Student: The target is the two-component cell cycle response regulator DivK from Pseudomonadota.

Target sequence: MRKILVIEDNESNMKLASFLLENAGYLVLKATDAELGIELAIKEQPDLILMDVQLPGVDGLQATRVLKENPLTKQIHIIAMTALVMAGDREKIMDAGCNG

Starting nanobody: QVQLQESGGGLVQPGGSLRLSCAASGRTLSDWFMSWFRQAPGKEREFVAVALPNGGKTFYADSVQGRFTVSRDDAKNTVYLQMNSLKPEDTAVYYCAIFRLIGVIIDGLYWGQGTQVTVSA

In silico complex, binder last:
């Protein structure tokens, strides 16, 4: 089963993202902040990371940089997420990576 | 061209009720998810409620569970949000969002322009 790490600080948006992904058959790992997100990425080796573009301040940018610089996680694709970031244009989402 | 027309926002006292409507025109959206989001000043836009297509379930953010009810009328291409027991914390611009999933991919998405809900004494 593919694992997706969702990094999202808003509880309501996390609930929606988890619902949609679990309904599609994914195992969802949840991180409510950048530090927990980095920890889970290293420990659990998800197949994909959804990074909330609305994370406060520089936390999302810093987390993206840390993940891309770490040999254990740099291969993991990071996709920028809004509440419906996967909407509309899957090729652009898949190609863009994290918009940190 | 698809247009979403939202209505029903306004000023209301705490404990009051409002009913939002979002009517879609231009195409049939009966097999799409119909949902509501909101955005308070200085905050990120957040999920409120969704009605799944084809007589499917409704799903709510914890902050509104038991107070808000989402419903849809597929014949009218319309989604509704009944908001009861309103609190000052519910003050926000409310947006309808109608989207289609193919697997995990959102294959289409329409947003309304938003309607203001203000809850204050």
């Amino acid at each position: 089963m593919r694992k997706i790490l969702v990094i999202e600080d808003n509880e309501s948006n996390m609930k929606l993202a988890s619902f949609l992904l679990e309904n599609a058959g994914y195992l969802v790992l949840k991180a409510t902040d950048a530090e927990l997100g980095i920890e889970l990425a290293i420990k659990e080796q998800p197949d994909l990371i959804l990074m909330d573009v609305q994370l406060p301040g520089v936390d999302g940018l810093q987390a993206t940089r840390v993940l891309k610089e770490n040999p254990l996680t740099k291969q993991i694709h990071i996709i920028a997420m809004t509440a419906l970031v996967m909407a509309g244009d899957r090729e652009k989402i898949m190609d863009a990576g994290c918009n940190g | 061209q698809v247009q979403l027309q939202e209505s029903g926002g306004g000023l209301v006292q705490p404990g009051g009720s409002l009913r939002l409507s979002c009517a879609a025109s231009g195409r049939t959206l009966s097999d799409w998810f119909m949902s509501w989001f909101r955005q308070a000043p200085g905050k990120e836009r957040e999920f409120v409620a969704v009605a799944l297509p084809n007589g499917g379930k409704t799903f709510y953010a914890d902050s509104v569970q038991g107070r808000f009810t989402v419903s849809r009328d597929d014949a009218k291409n319309t989604v509704y949000l009944q908001m009861n027991s309103l609190k000052p914390e519910d003050t926000a611009v409310y947006y309808c969002a109608i989207f289609r999933l193919i697997g995990v991919i959102i294959d289409g998405l329409y947003w309304g322009q938003g309607t203001q809900v203000t809850v204050s004494a």

Every structure and outcome here is a model's prediction, untested by experiment.

Numbering each chain sequentially, take the binder edits F59Q in CDR2 and L101M in CDR3. F59 rests against target K15 and F19, while L101 grazes target L20. Would I regret ordering this design?

Tutor: No, predicted binding improves, so this becomes the working design. Q59 keeps both neighbors, M101 settles against L20, and binder V50 gains target L16 and F19, with binder K57 also reaching F19. Flexible methionine may fit L20 more closely, though neither edit can be credited alone.

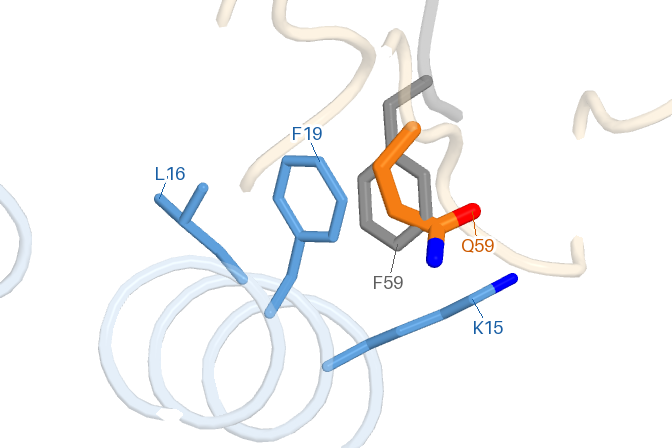
F59Q beside target K15, L16 and F19, with the old side chain gray, the new one orange and target residues blue. Throughout, dashed lines are the polar contacts of just the one model drawn; the description keeps to bonds found in a majority of the models.

Student: In CDR3, V104 contacts target L21, Y26 and L48, and L109 contacts target L84 and V85. Is V104M with L109M an improvement or a regression?

Tutor: Neither; it is predicted to perform on par, and the working design stays. M104 adds target L50, but M109 only brushes target A83, and binder F99 loses L84. The gain and losses may cancel.

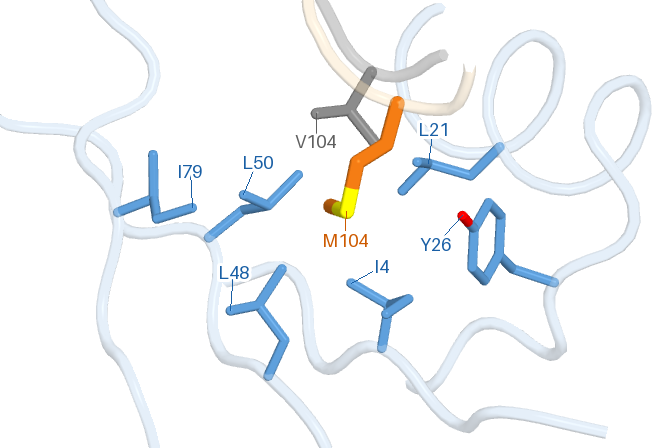
V104M with target L21, Y26, L48 and L50.

Student: L52 in CDR2 lies against target F19 and N23, while I105 in CDR3 has no consistent contact. Is L52W with I105Q predicted to make a weaker or stronger partner?

Tutor: Far weaker, the predictions say, so both are dropped. W52 keeps N23 but loses F19. Q105 reaches target I79 and binder K57 hydrogen-bonds to N23, but binder V50 loses F19 and Q59 loses target K15. Tryptophan's bulk may disturb CDR2, although the glutamine could share the blame.

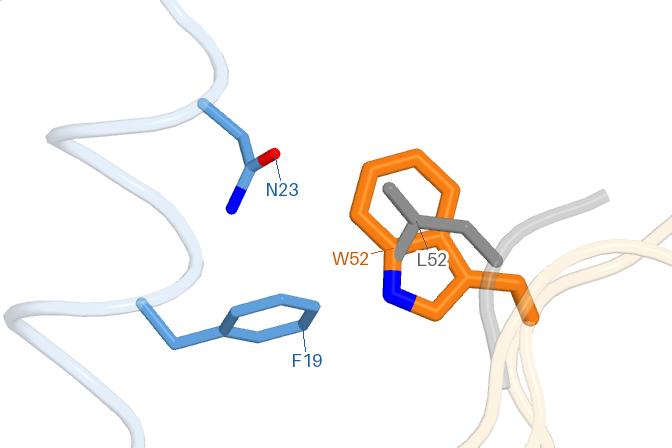
L52W with target F19 and N23.

Student: F99 in CDR3 touches target L20 and L84. Is F99L, paired with I105L at that unengaged position, expected to bind less well than the working design?

Tutor: Yes, weaker binding is predicted, and we keep neither. L99 has no lasting contact, though L105 meets target I79 and binder I106 and L109 gain target A83. Leucine may be too short to bridge L20 and L84 as the ring does.

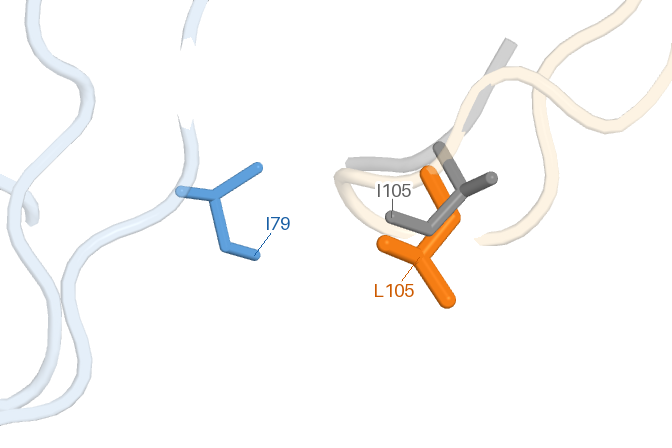
I105L with target I79.

Student: F33 in CDR1 leans on target L20, and I105 still has no regular partner. Is F33L with I105W predicted to be the better binder?

Tutor: No, predicted comparable, so the working design stands. L33 hardly reaches L20, while W105 lies against target I79 and G100. Either both changes matter little or they offset each other.

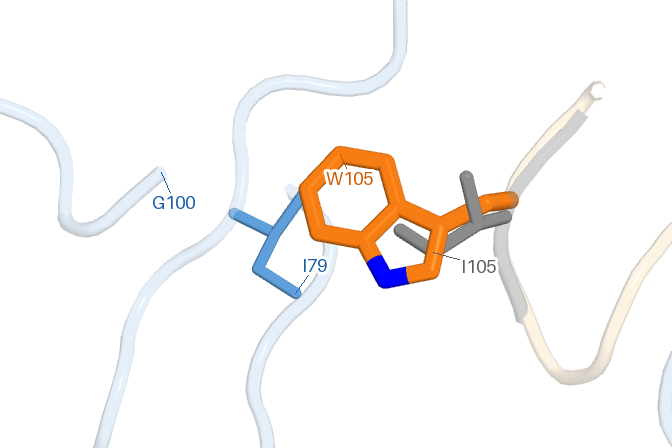
I105W with target I79 and G100.

Student: Is I105L alone, replacing that same unengaged isoleucine, neutral for binding?

Tutor: Yes, predicted neutral, and it isn't adopted. L105 again meets target I79, to no evident benefit. That points to F99L as the likely liability in the earlier pair.

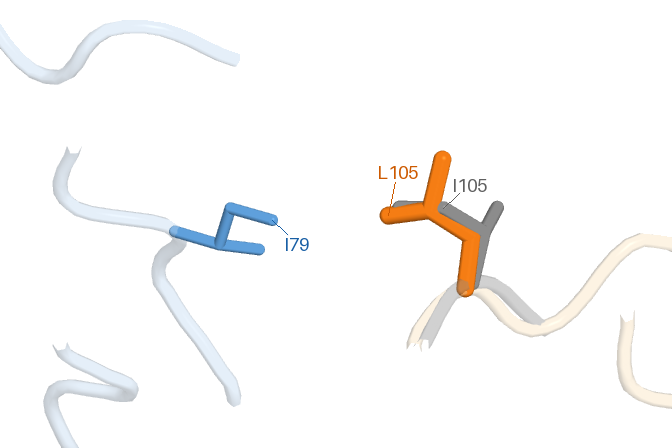
I105L beside target I79.

Student: K57 in CDR2 touches target F19, and V104 touches target L21, Y26 and L48. Would I regret ordering K57T with V104P?

Tutor: No, binding is expected to improve, and both enter the working design. T57 keeps F19, while P104 keeps Y26 and L48 and trades L21 for target I4. Proline restricts the backbone and may hold CDR3 in a suitable shape, but this pair doesn't separate its effect from threonine's.

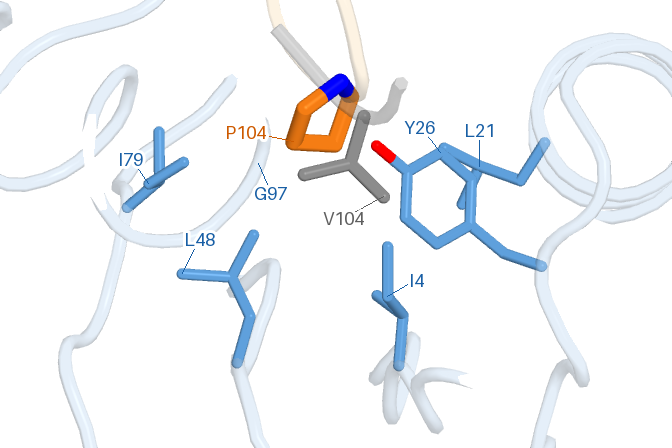
V104P with target I4, L21, Y26 and L48.

Student: Binder F33 sits on target L20, and P104 on target I4, Y26 and L48. Is F33Y with P104F an improvement or a regression?

Tutor: A predicted regression, so both are set aside. Y33 retains L20. F104 keeps Y26 and L48 and exchanges I4 for target L21 and I79, while binder L109 loses target V85. Giving up proline's constraint could be the cost, as could tyrosine's added hydroxyl.

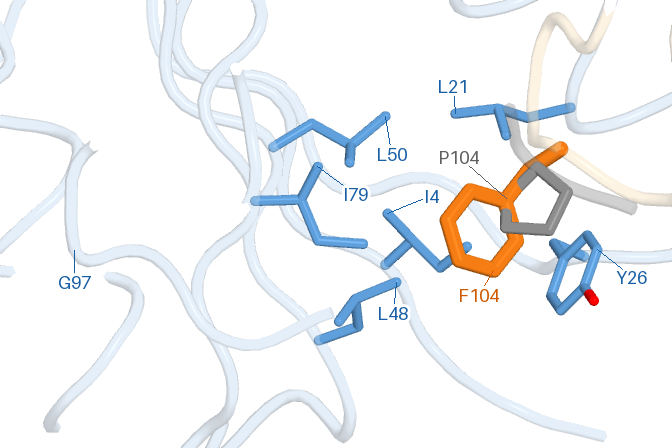
P104F with target I4, L21, Y26, L48 and I79.

Student: Binder L52 now contacts just target F19. Is L52N modelled as a weaker or stronger partner?

Tutor: Weaker, by prediction, so leucine stays. N52 keeps F19 and hydrogen-bonds to target N23, but binder E46 loses its hydrogen bond to target N10, and L109 loses V85. A polar amide probably suits F19's ring less well, and a new hydrogen bond must first pay for displacing water.

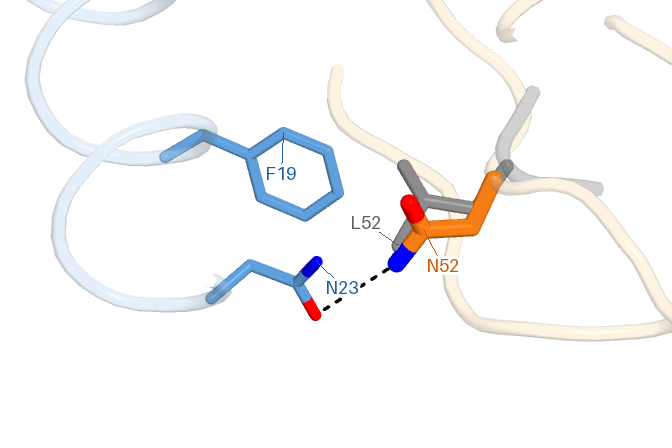
L52N with target F19 and N23.

Student: In CDR3, I105 now reaches target I79, while D107 has no persistent contact. Would I105F with D107I be expected to bind less well?

Tutor: Yes, weaker binding is expected, and neither is kept. F105 still touches I79, I107 finds no partner, and binder L109 loses target V85. The extra hydrophobic surface seems to buy nothing, though the contacts don't reveal which edit hurts.

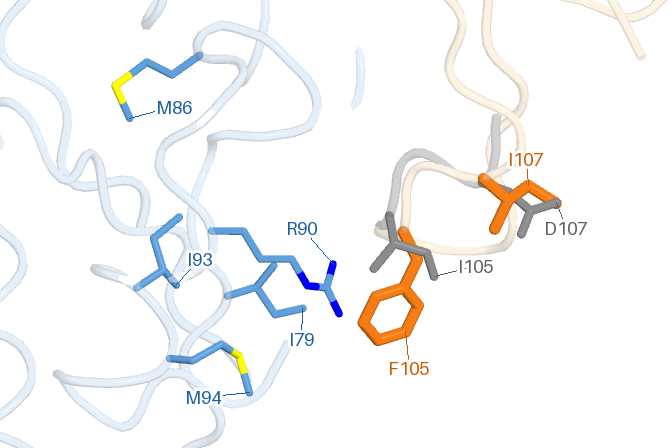
I105F and D107I with target I79, M86, R90, I93 and M94.

Student: T58 in CDR2 skims target F19, and I106 in CDR3 nestles against target L84 and M86. Is T58R with I106G predicted to bind better?

Tutor: No, predicted far worse, and both are discarded. The complex can't be placed with confidence, so there are no new contacts to read. Glycine removes a hydrophobic side chain and loosens the loop, a plausible cause, but the long, charged arginine may contribute.

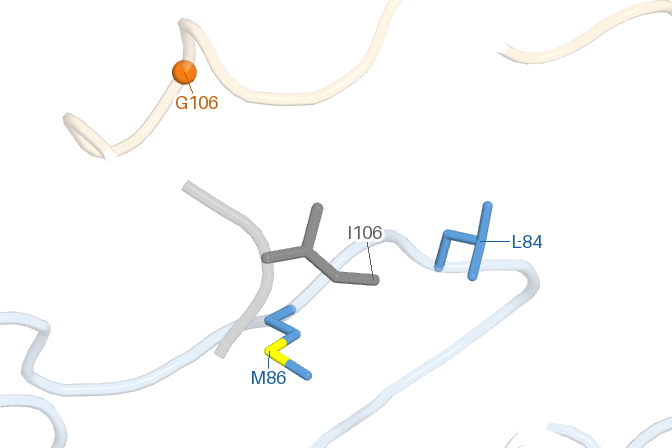
I106G laid onto the earlier design's pose, with target L84 and M86.

Student: S35 in CDR1 only just reaches target L84. Is S35N a neutral change?

Tutor: No, it's predicted to be detrimental, so serine remains. N35 grazes target L16, while binder F37 and F99 both lose L84, and L109 loses V85. The larger polar side chain may disrupt the hydrophobic cluster around L84.

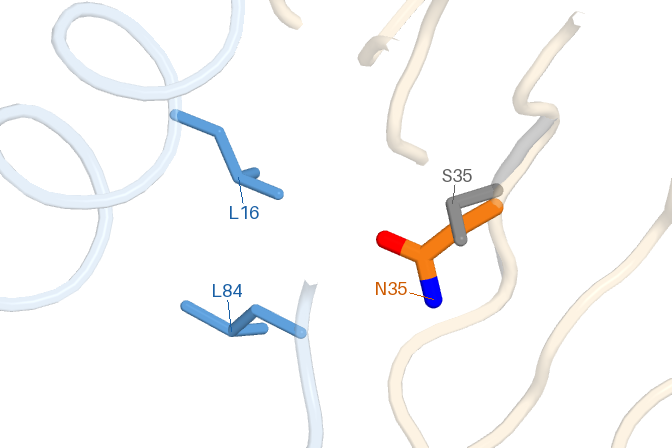
S35N with target L16 and L84.

Student: Binder Q59 lies against target K15 and F19. Would I regret ordering Q59V?

Tutor: No, modelled binding improves, and V59 joins the working design. It touches only F19. Framework R45 gains target A83, while binder V50 loses F19 and P104 loses target I4. Compact, nonpolar valine may suit the edge of F19 better than glutamine does, and side-chain contact with K15 looks dispensable here.

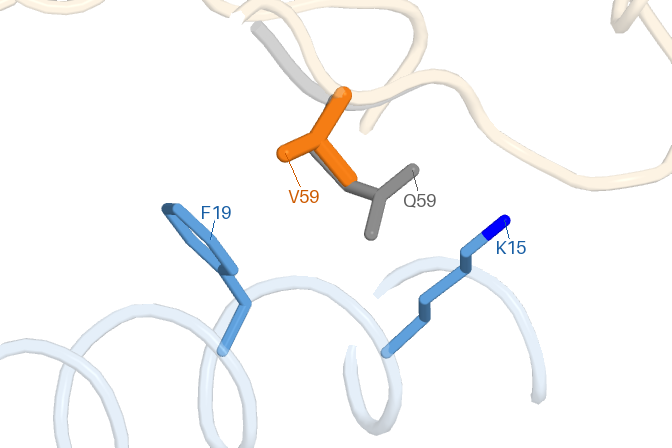
Q59V with target K15 and F19.

Student: I102 in CDR3 rests on target M94. Is I102N an improvement or a regression?

Tutor: A regression in the predictions, so isoleucine stays. N102 holds no stable contact, and binder P104, I106 and L109 lose target G97, M86 and V85, respectively. The nonpolar contact with M94 may help seat the whole loop.

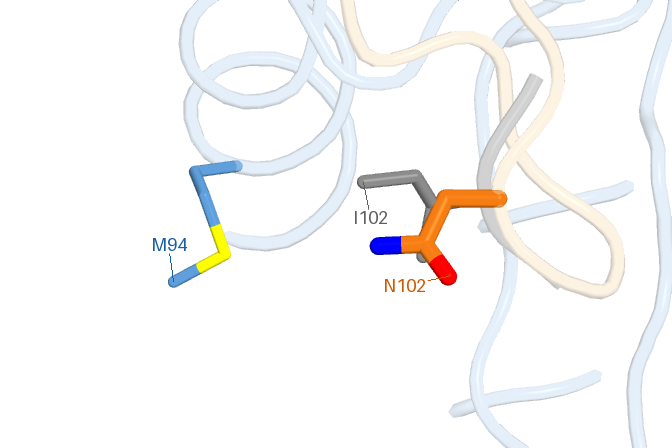
I102N with target M94.

Student: Binder P104 now meets target Y26, L48 and G97, and I106 meets target L84 and M86. Is P104Q with I106Y predicted to make a weaker or stronger partner?

Tutor: Much weaker, as modelled, and neither carries forward. Q104 merely brushes target L21 and Y26, and Y106 contacts A83 instead. Binder R45 loses A83, V50 loses L16 and I102 loses M94. Both edits bring polar groups to largely hydrophobic surfaces, so either could be responsible.

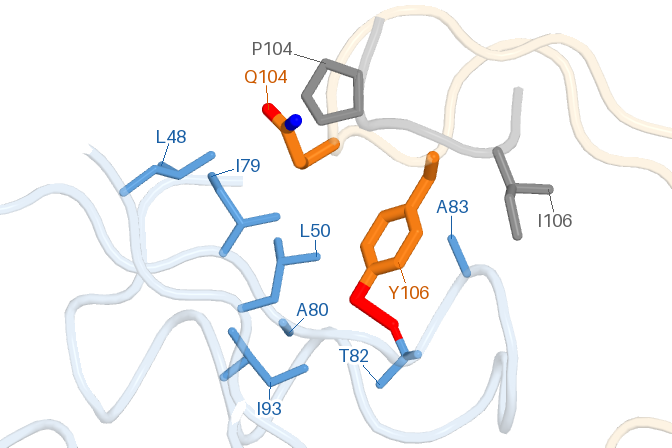
P104Q and I106Y with target L48, L50, I79, A83 and I93.

Student: Binder L52 touches target F19, and G103 in CDR3 lightly brushes target A24, Y26 and C98. Is L52F with G103N expected to bind less well than the working design?

Tutor: Yes, much weaker binding is predicted, so both are dropped. F52 spreads over target F19, L20 and N23, and N103 presses on A24 and Y26. Binder P104 trades G97 for I4 and W111 gains V85, but R45 loses A83 and I102 loses M94. Added bulk may shift the loops, or the turn may need glycine's backbone freedom.

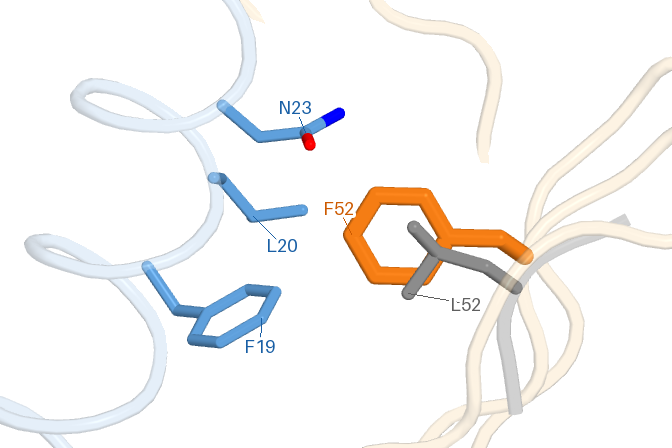
L52F with target F19, L20 and N23.

Student: Binder D107 makes only glancing contact with target R90. Is D107E predicted to be the better binder?

Tutor: No, predicted comparable, and aspartate stays. E107 finds no steady partner, so the longer acid makes no lasting salt bridge to R90. Binder I102 also loses M94 without evident cost, suggesting that I102N's penalty involves more than that contact.

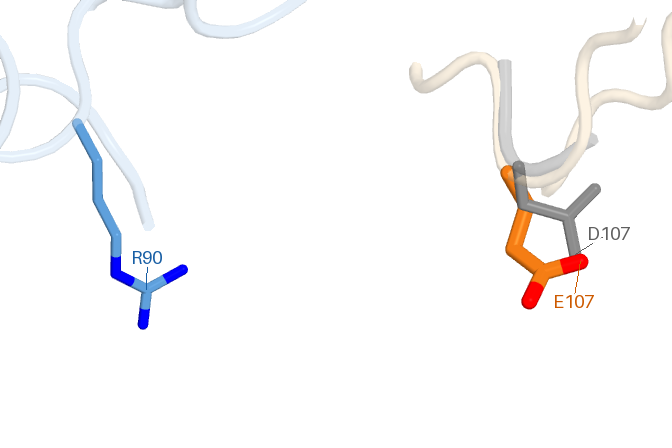
D107E with target R90.

Student: Binder P104 still sits against target Y26, L48 and G97. Is P104L a neutral change?

Tutor: No, it's predicted to be strongly detrimental, so proline stays. L104 contacts target I4, L21, Y26 and I93, but binder V50 loses L16, I102 loses M94 and L109 loses V85. Leucine may reach those neighbors at the expense of the overall fit.

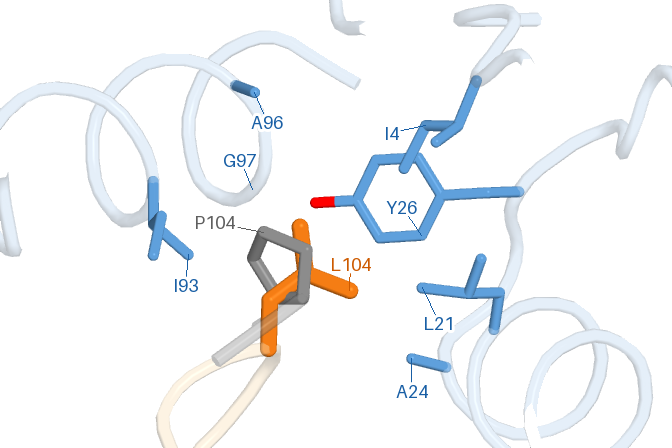
P104L with target I4, L21, Y26, I93 and G97.

Student: What about P104V, restoring the starting residue at that spot beside target Y26, L48 and G97? Would I regret ordering it?

Tutor: Probably; predicted binding gets worse, and it isn't kept. V104 touches target L21, Y26 and C98. Binder F37 gains A83, but R45 loses it, V50 loses L16 and I102 loses M94. This single reversal supports a contribution from proline itself, perhaps through loop shape.

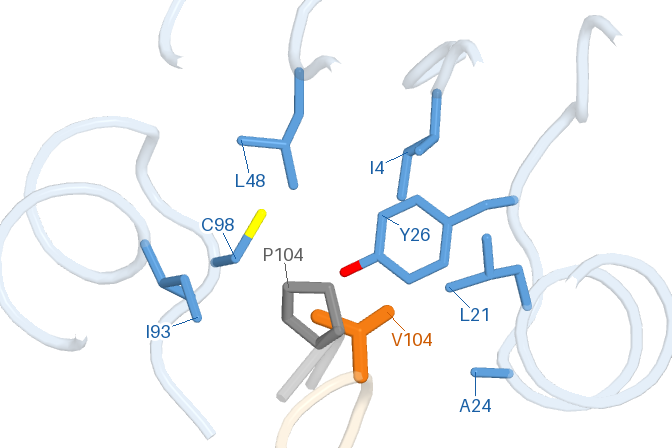
P104V with target L21, Y26, L48 and C98.

Student: Which design comes out best overall?

Tutor: The working design, carrying K57T, F59V, L101M and V104P. It is predicted to bind far better than the start, with a confidently modelled interface.

Final sequence: QVQLQESGGGLVQPGGSLRLSCAASGRTLSDWFMSWFRQAPGKEREFVAVALPNGGTTVYADSVQGRFTVSRDDAKNTVYLQMNSLKPEDTAVYYCAIFRMIGPIIDGLYWGQGTQVTVSA

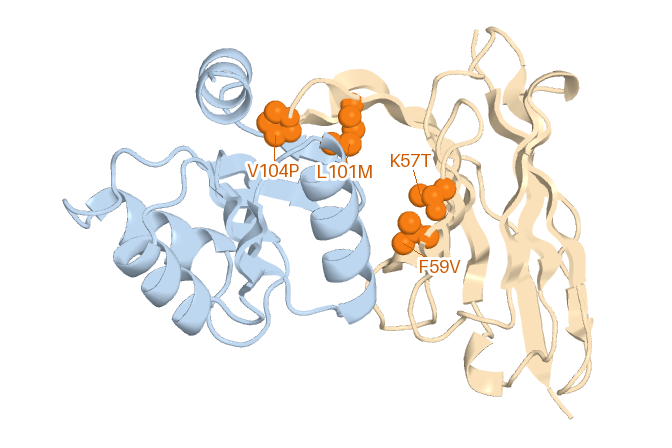
The whole final complex, target pale blue and binder pale orange, with side chains that differ from the start as orange spheres.

Student: So what does this target want from a binder?

Tutor: The predictions favor mostly hydrophobic side chains of well-matched size. Target F19 takes binder L52, T57 and V59, with valine preferred to glutamine at 59. Target L20 takes F33, M101 and F99, whose ring also reaches target L84. Binder F37, I106, L109 and W111 surround L84, and position 35 is better left small. In CDR3, the predictions favor nonpolar I102 by target M94 and proline at 104 against target Y26, L48 and G97, while 105 tolerates leucine.

The framework supplies polar contacts, though no edit tests them: binder E44 and E46 hydrogen-bond to target N10, R45 and F47 make backbone hydrogen bonds with N13, and D62 forms a salt bridge with K15.

The predictions argue against asparagine at 35, 52 or 102, replacing P104 and, probably, shrinking F99. Aromatics at 52 and replacements of I106 or G103 also fare badly, though only in paired edits. Above all, they favor preserving the fit of the whole interface over giving one residue more neighbors.